Biochemist: The target is RNA polymerase subunit sigma-70, or possibly one domain of it: MAGKALTRTEVRESLLAGLRARGAECDHDADLVNDYMSLWDAKKKLVTDIRKRGVNYEDVSSVGVPMRKANPSVKELVMVNRQMLSIRRELGLGALGDSEGCDDAL

The starting design is a 63-residue minibinder: SSLSKEEKEKAKEIAKRAFKFINGPGAEMTEEEFERYLSTVEVLMEVGVDEEEIFLIIRELFN

Structure prediction before any mutation:
Amino acid sequence: MAGKALTRTEVRESLLAGLRARGAECDHDADLVNDYMSLWDAKKKLVTDIRKRGVNYEDVSSVGVPMRKANPSVKELVMVNRQMLSIRRELGLGALGDSEGCDDAL
Amino acid sequence: SSLSKEEKEKAKEIAKRAFKFINGPGAEMTEEEFERYLSTVEVLMEVGVDEEEIFLIIRELFN
């Protein structure tokens, strides 16, 4: 398989394993993990929407001319993905996260 | 599309590289697959996403 999609549980366990290796012990880290998982859930819904509707869809301009309109889920996906990467850095996983990106497959 | 001619040519190259990375260097891309990857890259470029981030997003969408 060219890529490996992790389950929700596998994603959470990967974060927790990284925190255990770093020795993380604070309530702030637990809140960040929960936030990450909420963003991961949102990311899955956005990906599903984009796969279903595409990155563009046909619409009609205010003057009645057919046009292609960007799916708003694309911009939202970019923002969610950036927030998830920011959380990884806050958890101290940024340097190791680059290596994990390879293990998650491109 | 608000992309320049040069940006559209760049988008084609990014789409080709992304397809081969996801599906393997020997994979054959149909016209339909090329259009899907290309339209995705173009939208991401219009949003203002750089090439590294485009690659990450495409992996999420097509992996």

How does it sit?

Structural biologist: Binder helix 2 lays Thr40, Val43, Leu44 and Val47 across target Val55, Val74 and Lys75, and Val49 in the following loop meets target Val78. On binder helix 3, Ile57 and Leu61 cover a largely nonpolar patch around target Leu77, while Glu53 and Glu60 form salt bridges with target Arg82 and Lys43. All these structures and outcomes are computed, not measured, and real binding may differ.

Biochemist: What does V49M do, where the loop valine rests against target Val78?

Structural biologist: Predicted affinity decreases sharply. Methionine still reaches Val78, but binder Leu44 loses target Val74 and binder Leu61 loses target Leu77. The longer side chain may prop the surfaces apart.

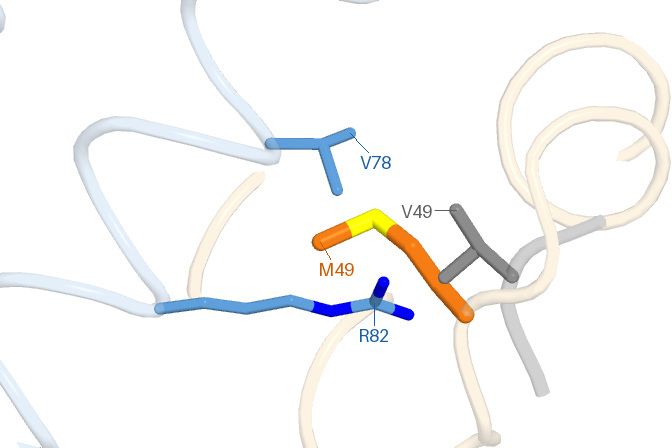
V49M near target Val78 and Arg82, with the old side chain gray, the new one orange and target residues blue. These views use one predicted model apiece and draw its polar contacts as dashes; the text goes by what most predictions agree on, which may be fewer bonds.

Biochemist: And E60W? That glutamate pairs with target Lys43, and has a backbone hydrogen bond to target Arg51.

Structural biologist: It is predicted to impair binding. Tryptophan keeps the hydrogen bond and touches Lys43, but cannot form the salt bridge. Binder Ile57 also loses target Leu77 and Asn81, so the bulky ring may unsettle helix 3.

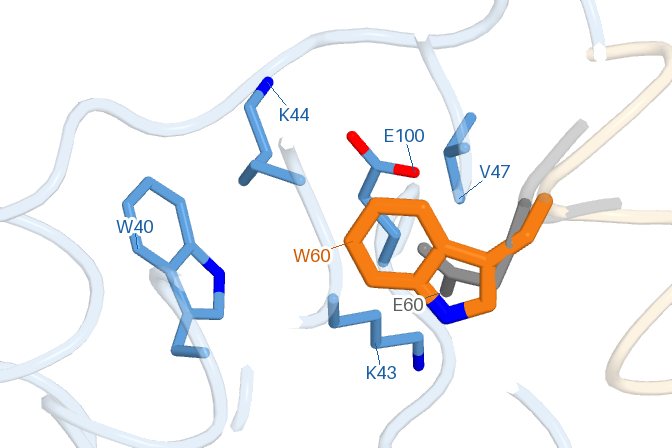
E60W with target Trp40, Lys43, Lys44 and Val47.

Biochemist: V49Q/R59Y changes the valine against target Val78 and an arginine with no stable target contact. What follows?

Structural biologist: A large decrease in predicted affinity, with no reliable placement of the binder. Glutamine, like methionine, may be too long here, although the tyrosine could contribute.

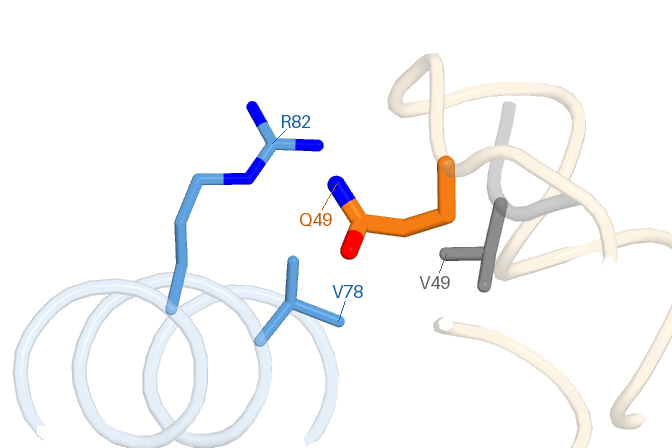
V49Q beside target Val78 and Arg82.

Biochemist: What about V43L/L44N? Both original residues touch target Val74, and binder Val43 also meets target Val55.

Structural biologist: The pair is predicted to impair binding severely, and the binder's position becomes uncertain. Leucine might crowd the site, or asparagine might suit the nonpolar Val74 poorly; I can't separate them.

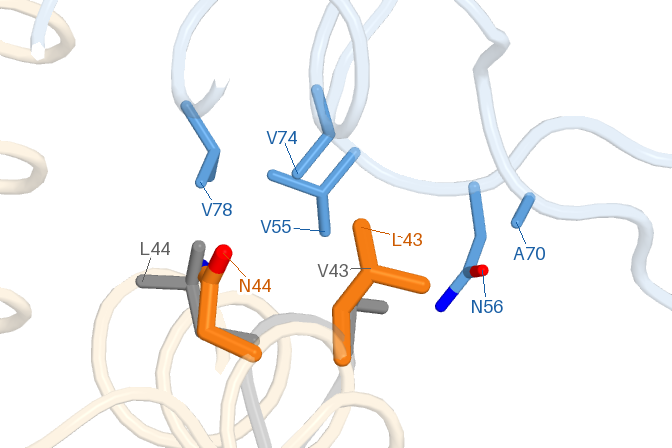
V43L/L44N, laid onto the earlier pose, near target Val55, Asn56, Ala70 and Val74.

Biochemist: Take I22N/E53L/E60D. Ile22 makes no consistent target contact, while the glutamates pair with target Arg82 and Lys43.

Structural biologist: Predicted affinity decreases greatly, and no convincing complex emerges. Leucine cannot make the salt bridge to Arg82, which may matter. Asparagine could also destabilize the binder's fold, and aspartate has a shorter reach.

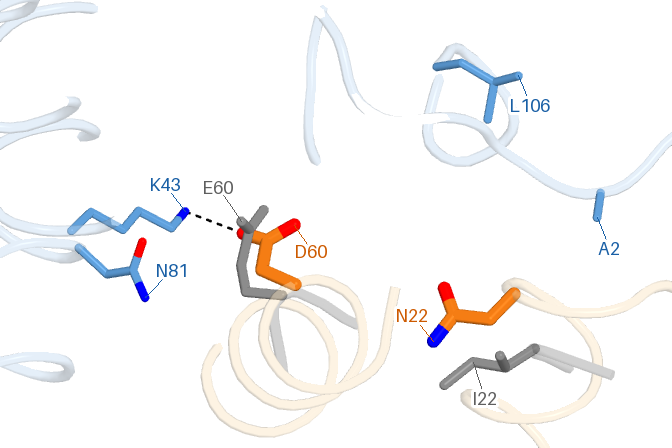
E60D and I22N, with target Ala2, Lys43, Asn81 and Leu106.

Biochemist: How does V49L fare against target Val78?

Structural biologist: It is predicted to impair binding strongly, leaving no dependable pose. Leucine is nonpolar like valine, so size or shape is the likely problem. The starting sequence remains the best design so far.

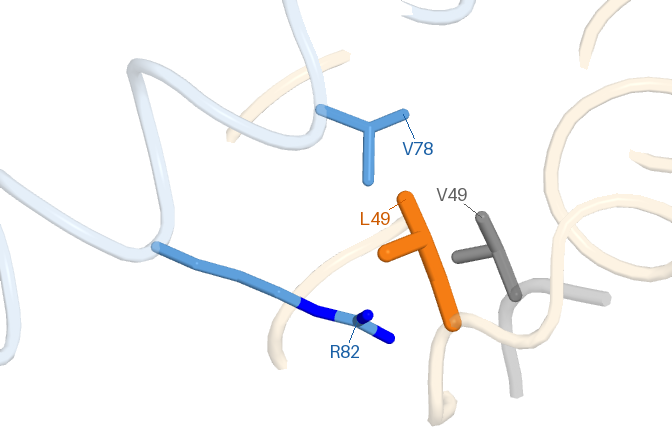
V49L next to target Val78 and Arg82.

Biochemist: In T40V/V43A, both old side chains lie against target Val55, and the valine also touches target Val74. What happens?

Structural biologist: Predicted affinity increases, making this the best design so far. Binder Val40 and Ala43 both contact Val55, though Ala43 doesn't reach Val74. Trading a hydroxyl for a methyl may suit the nonpolar surface, and alanine may let the helix settle closer. Either could be responsible.

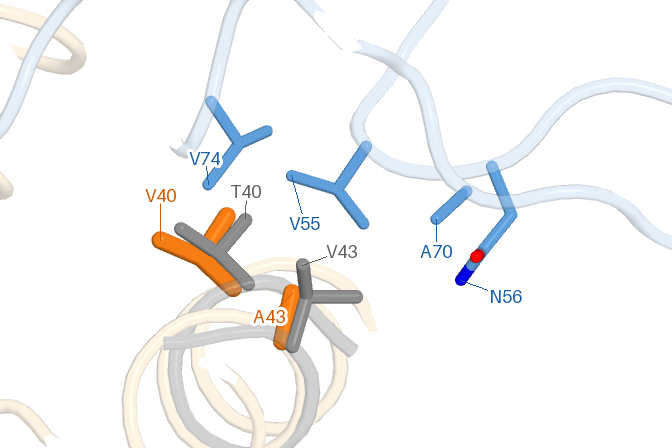
T40V/V43A with target Val55, Asn56, Ala70 and Val74.

Biochemist: On that background, what does E53R do to a position that pairs with target Arg82?

Structural biologist: It brings a steep decrease in predicted affinity, and the binder cannot be placed with confidence. An attractive pair becomes two positive charges, which probably repel. That also fits the earlier design containing E53L.

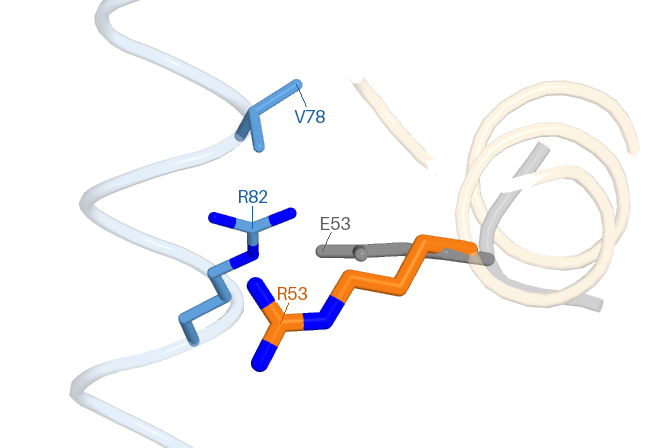
E53R, laid onto the earlier pose, beside target Val78 and Arg82.

Biochemist: What of V49A, at the loop's contact with target Val78?

Structural biologist: This replacement is predicted to improve binding, and it is carried forward. Alanine still touches Val78, and the backbone of binder Gly48 gains a hydrogen bond to target Arg82. A smaller side chain probably lets the loop approach, consistent with the results for longer ones. The gain comes although binder Glu60 loses its salt bridge to target Lys43 and binder Leu61 loses target Leu77.

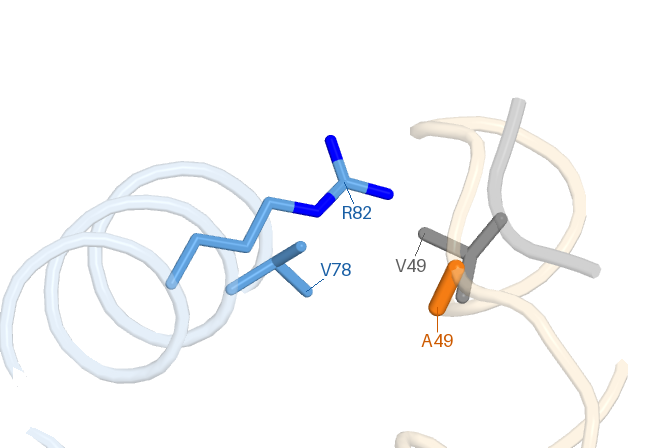
V49A alongside target Val78 and Arg82.

Biochemist: Consider V40L/L61E/N63Q. Val40 touches target Val55, Leu61 meets target Val47, Ile50 and Arg51, and Asn63 grazes that arginine.

Structural biologist: Predicted affinity is about the same, so these aren't kept. The binder adopts a different pose, however. Its Leu40 and Glu61 contact target Val78, Glu61 pairs with target Arg82, and Gln63 has no lasting contact. This says little about whether glutamate suits the original nonpolar site.

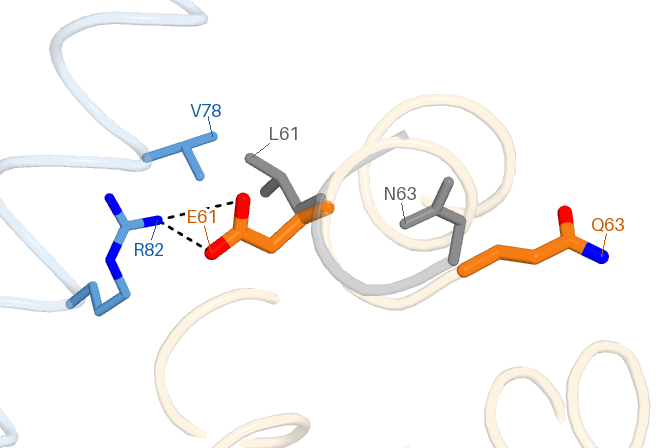
L61E and N63Q near target Val78 and Arg82, with the old binder laid onto the new pose.

Biochemist: And V47T/A49R/E60L? Those binder positions contact target Lys75, Val78 and Lys43, respectively, and Glu60 also has its backbone bond to target Arg51.

Structural biologist: Together they are predicted to impair binding greatly. The pose shifts: binder Thr47 meets target Ala70, Arg49 meets target Val74, and Leu60 meets target Leu77 and Asn81. Binder Val40 and Ala43 leave target Val55. A long arginine in the tight loop position is a plausible cause, but it isn't isolated.

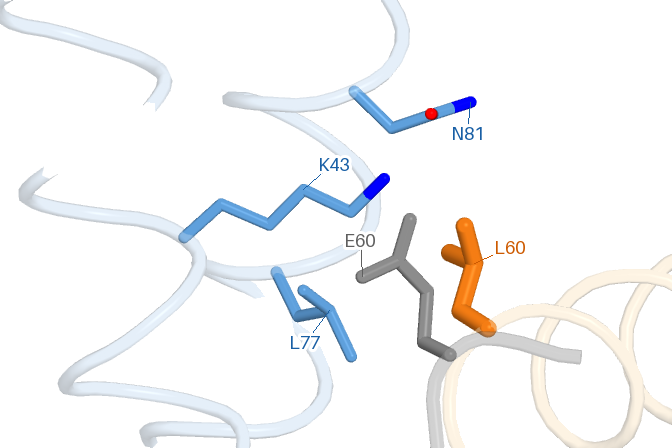
E60L with target Lys43, Leu77 and Asn81, the old binder laid onto the new pose.

Biochemist: What does R59E/E60D give? Arg59 has no regular target partner, and Glu60 contacts target Lys43 and Arg51.

Structural biologist: No appreciable change in predicted affinity, and the best design so far stands. Binder Glu59 also lacks a partner, while Asp60 keeps the backbone bond and restores the salt bridge to Lys43. Either acid seems acceptable at 60, so E60D is an unlikely explanation for the earlier triple replacement's result.

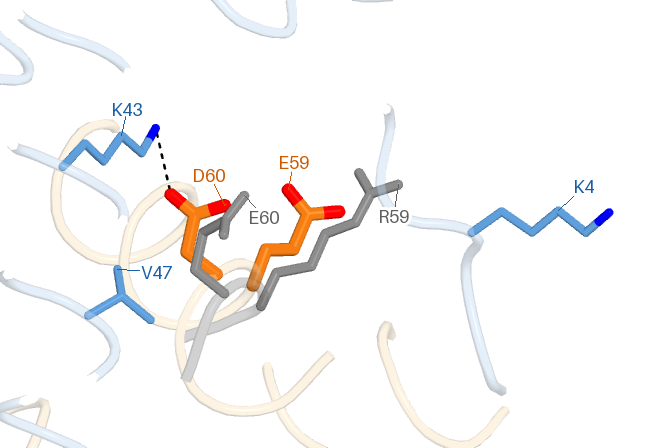
R59E/E60D with target Lys4, Lys43 and Val47.

Biochemist: How about L44K/L61V? One leucine covers target Val74, and the other sits by target Val47, Ile50 and Arg51.

Structural biologist: Predicted affinity decreases substantially, with no trustworthy pose. Lysine brings charge to a nonpolar contact, and valine shortens the reach of helix 3. As with L44N, I suspect the lost leucine at 44, but neither design changes it alone.

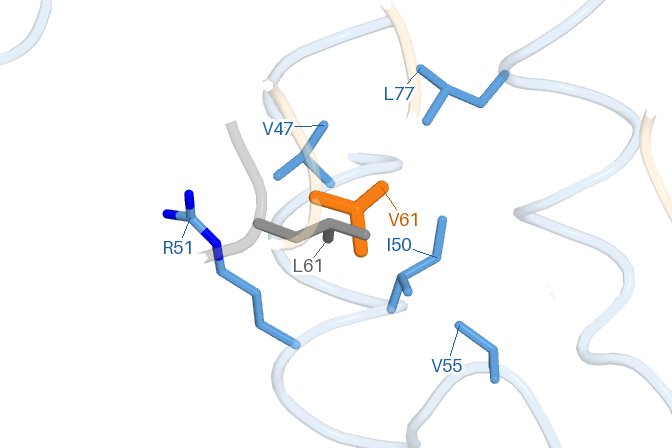
L61V among target Val47, Ile50, Arg51, Val55 and Leu77.

Biochemist: Binder Ser39 only brushes target Val55. What does S39G do?

Structural biologist: Predicted binding is essentially unchanged, and the serine stays. Glycine makes the same marginal contact, suggesting that the hydroxyl contributes little.

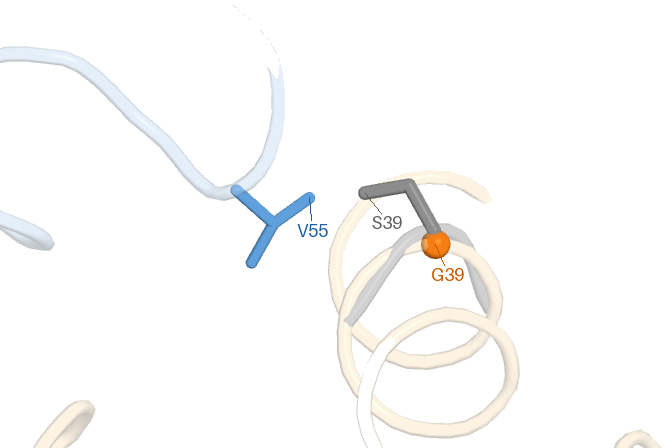
S39G beside target Val55.

Biochemist: What about S39E/I57W/N63Q? Besides that serine, it changes the isoleucine against target Leu77 and Val78, and the asparagine skimming target Arg51.

Structural biologist: The combination is predicted to improve binding and becomes the best design so far. Binder Glu39 lies against target Val55, hydrogen-bonds to target Asn56 and forms a salt bridge with target Arg68. Binder Trp57 spans target Lys43, Leu77 and Asn81, while Gln63 has no stable contact. Elsewhere, binder Val47 gains target Val74 and Glu60 pairs with target Arg51, though Ala49 loses target Val78. The new polar links and the broad ring could both help.

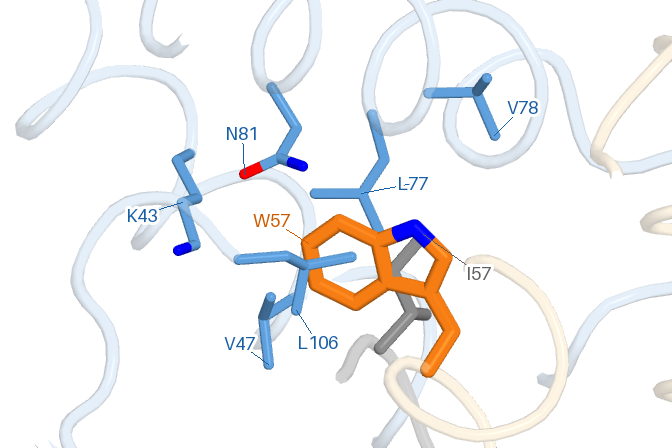
I57W with target Lys43, Val47, Leu77, Val78 and Asn81.

Biochemist: From there, W57V/L61I replaces that ring and the leucine now touching target Ile50. What is the effect?

Structural biologist: Predicted affinity holds roughly level, so neither is adopted. Binder Val57 retains only target Leu77, while Ile61 keeps Ile50 and adds a backbone bond to target Arg51. Binder Ala49 regains target Val78, and Glu60 switches its salt bridge back to target Lys43. Tryptophan seems dispensable, which hints that Glu39 drives the preceding gain, although these rearrangements may compensate for the ring.

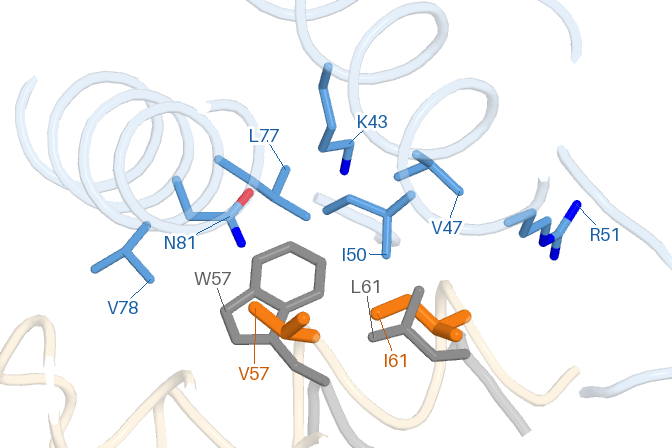
W57V/L61I with target Lys43, Val47, Ile50, Arg51 and Leu77.

Biochemist: And A18G, in binder helix 1, where the alanine has no persistent target contact?

Structural biologist: It makes little difference to predicted affinity and isn't kept. Glycine finds no target partner either, as expected away from the interface.

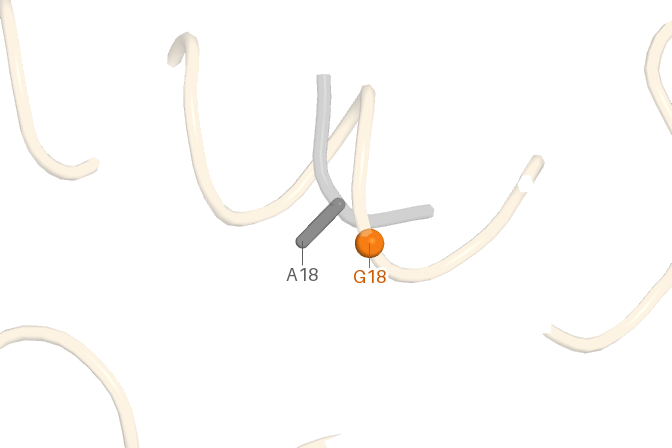
A18G, with no target residue close enough to be drawn.

Biochemist: Which design is best overall?

Structural biologist: The one carrying S39E/T40V/V43A/V49A/I57W/N63Q: SSLSKEEKEKAKEIAKRAFKFINGPGAEMTEEEFERYLEVVEALMEVGADEEEIFLWIRELFQ

Its predicted affinity is far higher than that of the starting design, and its interface is modelled with confidence.

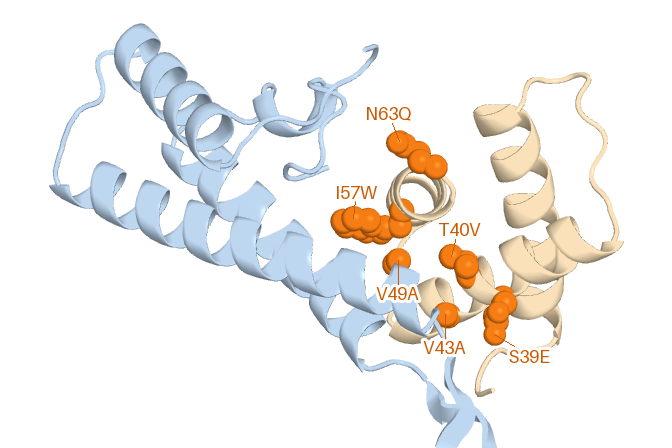
The whole final complex, with the target pale blue, the binder pale orange and side chains that differ from the start as orange spheres.

Biochemist: So what does this target want from a binder?

Structural biologist: The predictions favor a close-fitting nonpolar face with acidic residues around it. On helix 2, that means binder Val40 and Ala43 against target Val55, Leu44 against target Val74, and Val47 against target Val74, Lys75 and Val78. Position 49 does best small, apparently letting the Gly48 backbone reach target Arg82. On helix 3, nonpolar residues at 57 and 61 cover target Leu77 and Ile50, with some latitude in size and shape.

Around that face, they favor binder Glu39 facing target Asn56 and Arg68, Glu53 facing target Arg82, and an acid at 60 near target Lys43 and Arg51. They argue against side chains larger than valine at 49, positive charge at 53 and tryptophan at 60. Polar or charged residues at 44 also look unfavorable, though that evidence, like the support for positions 39, 40 and 43, comes from combined replacements.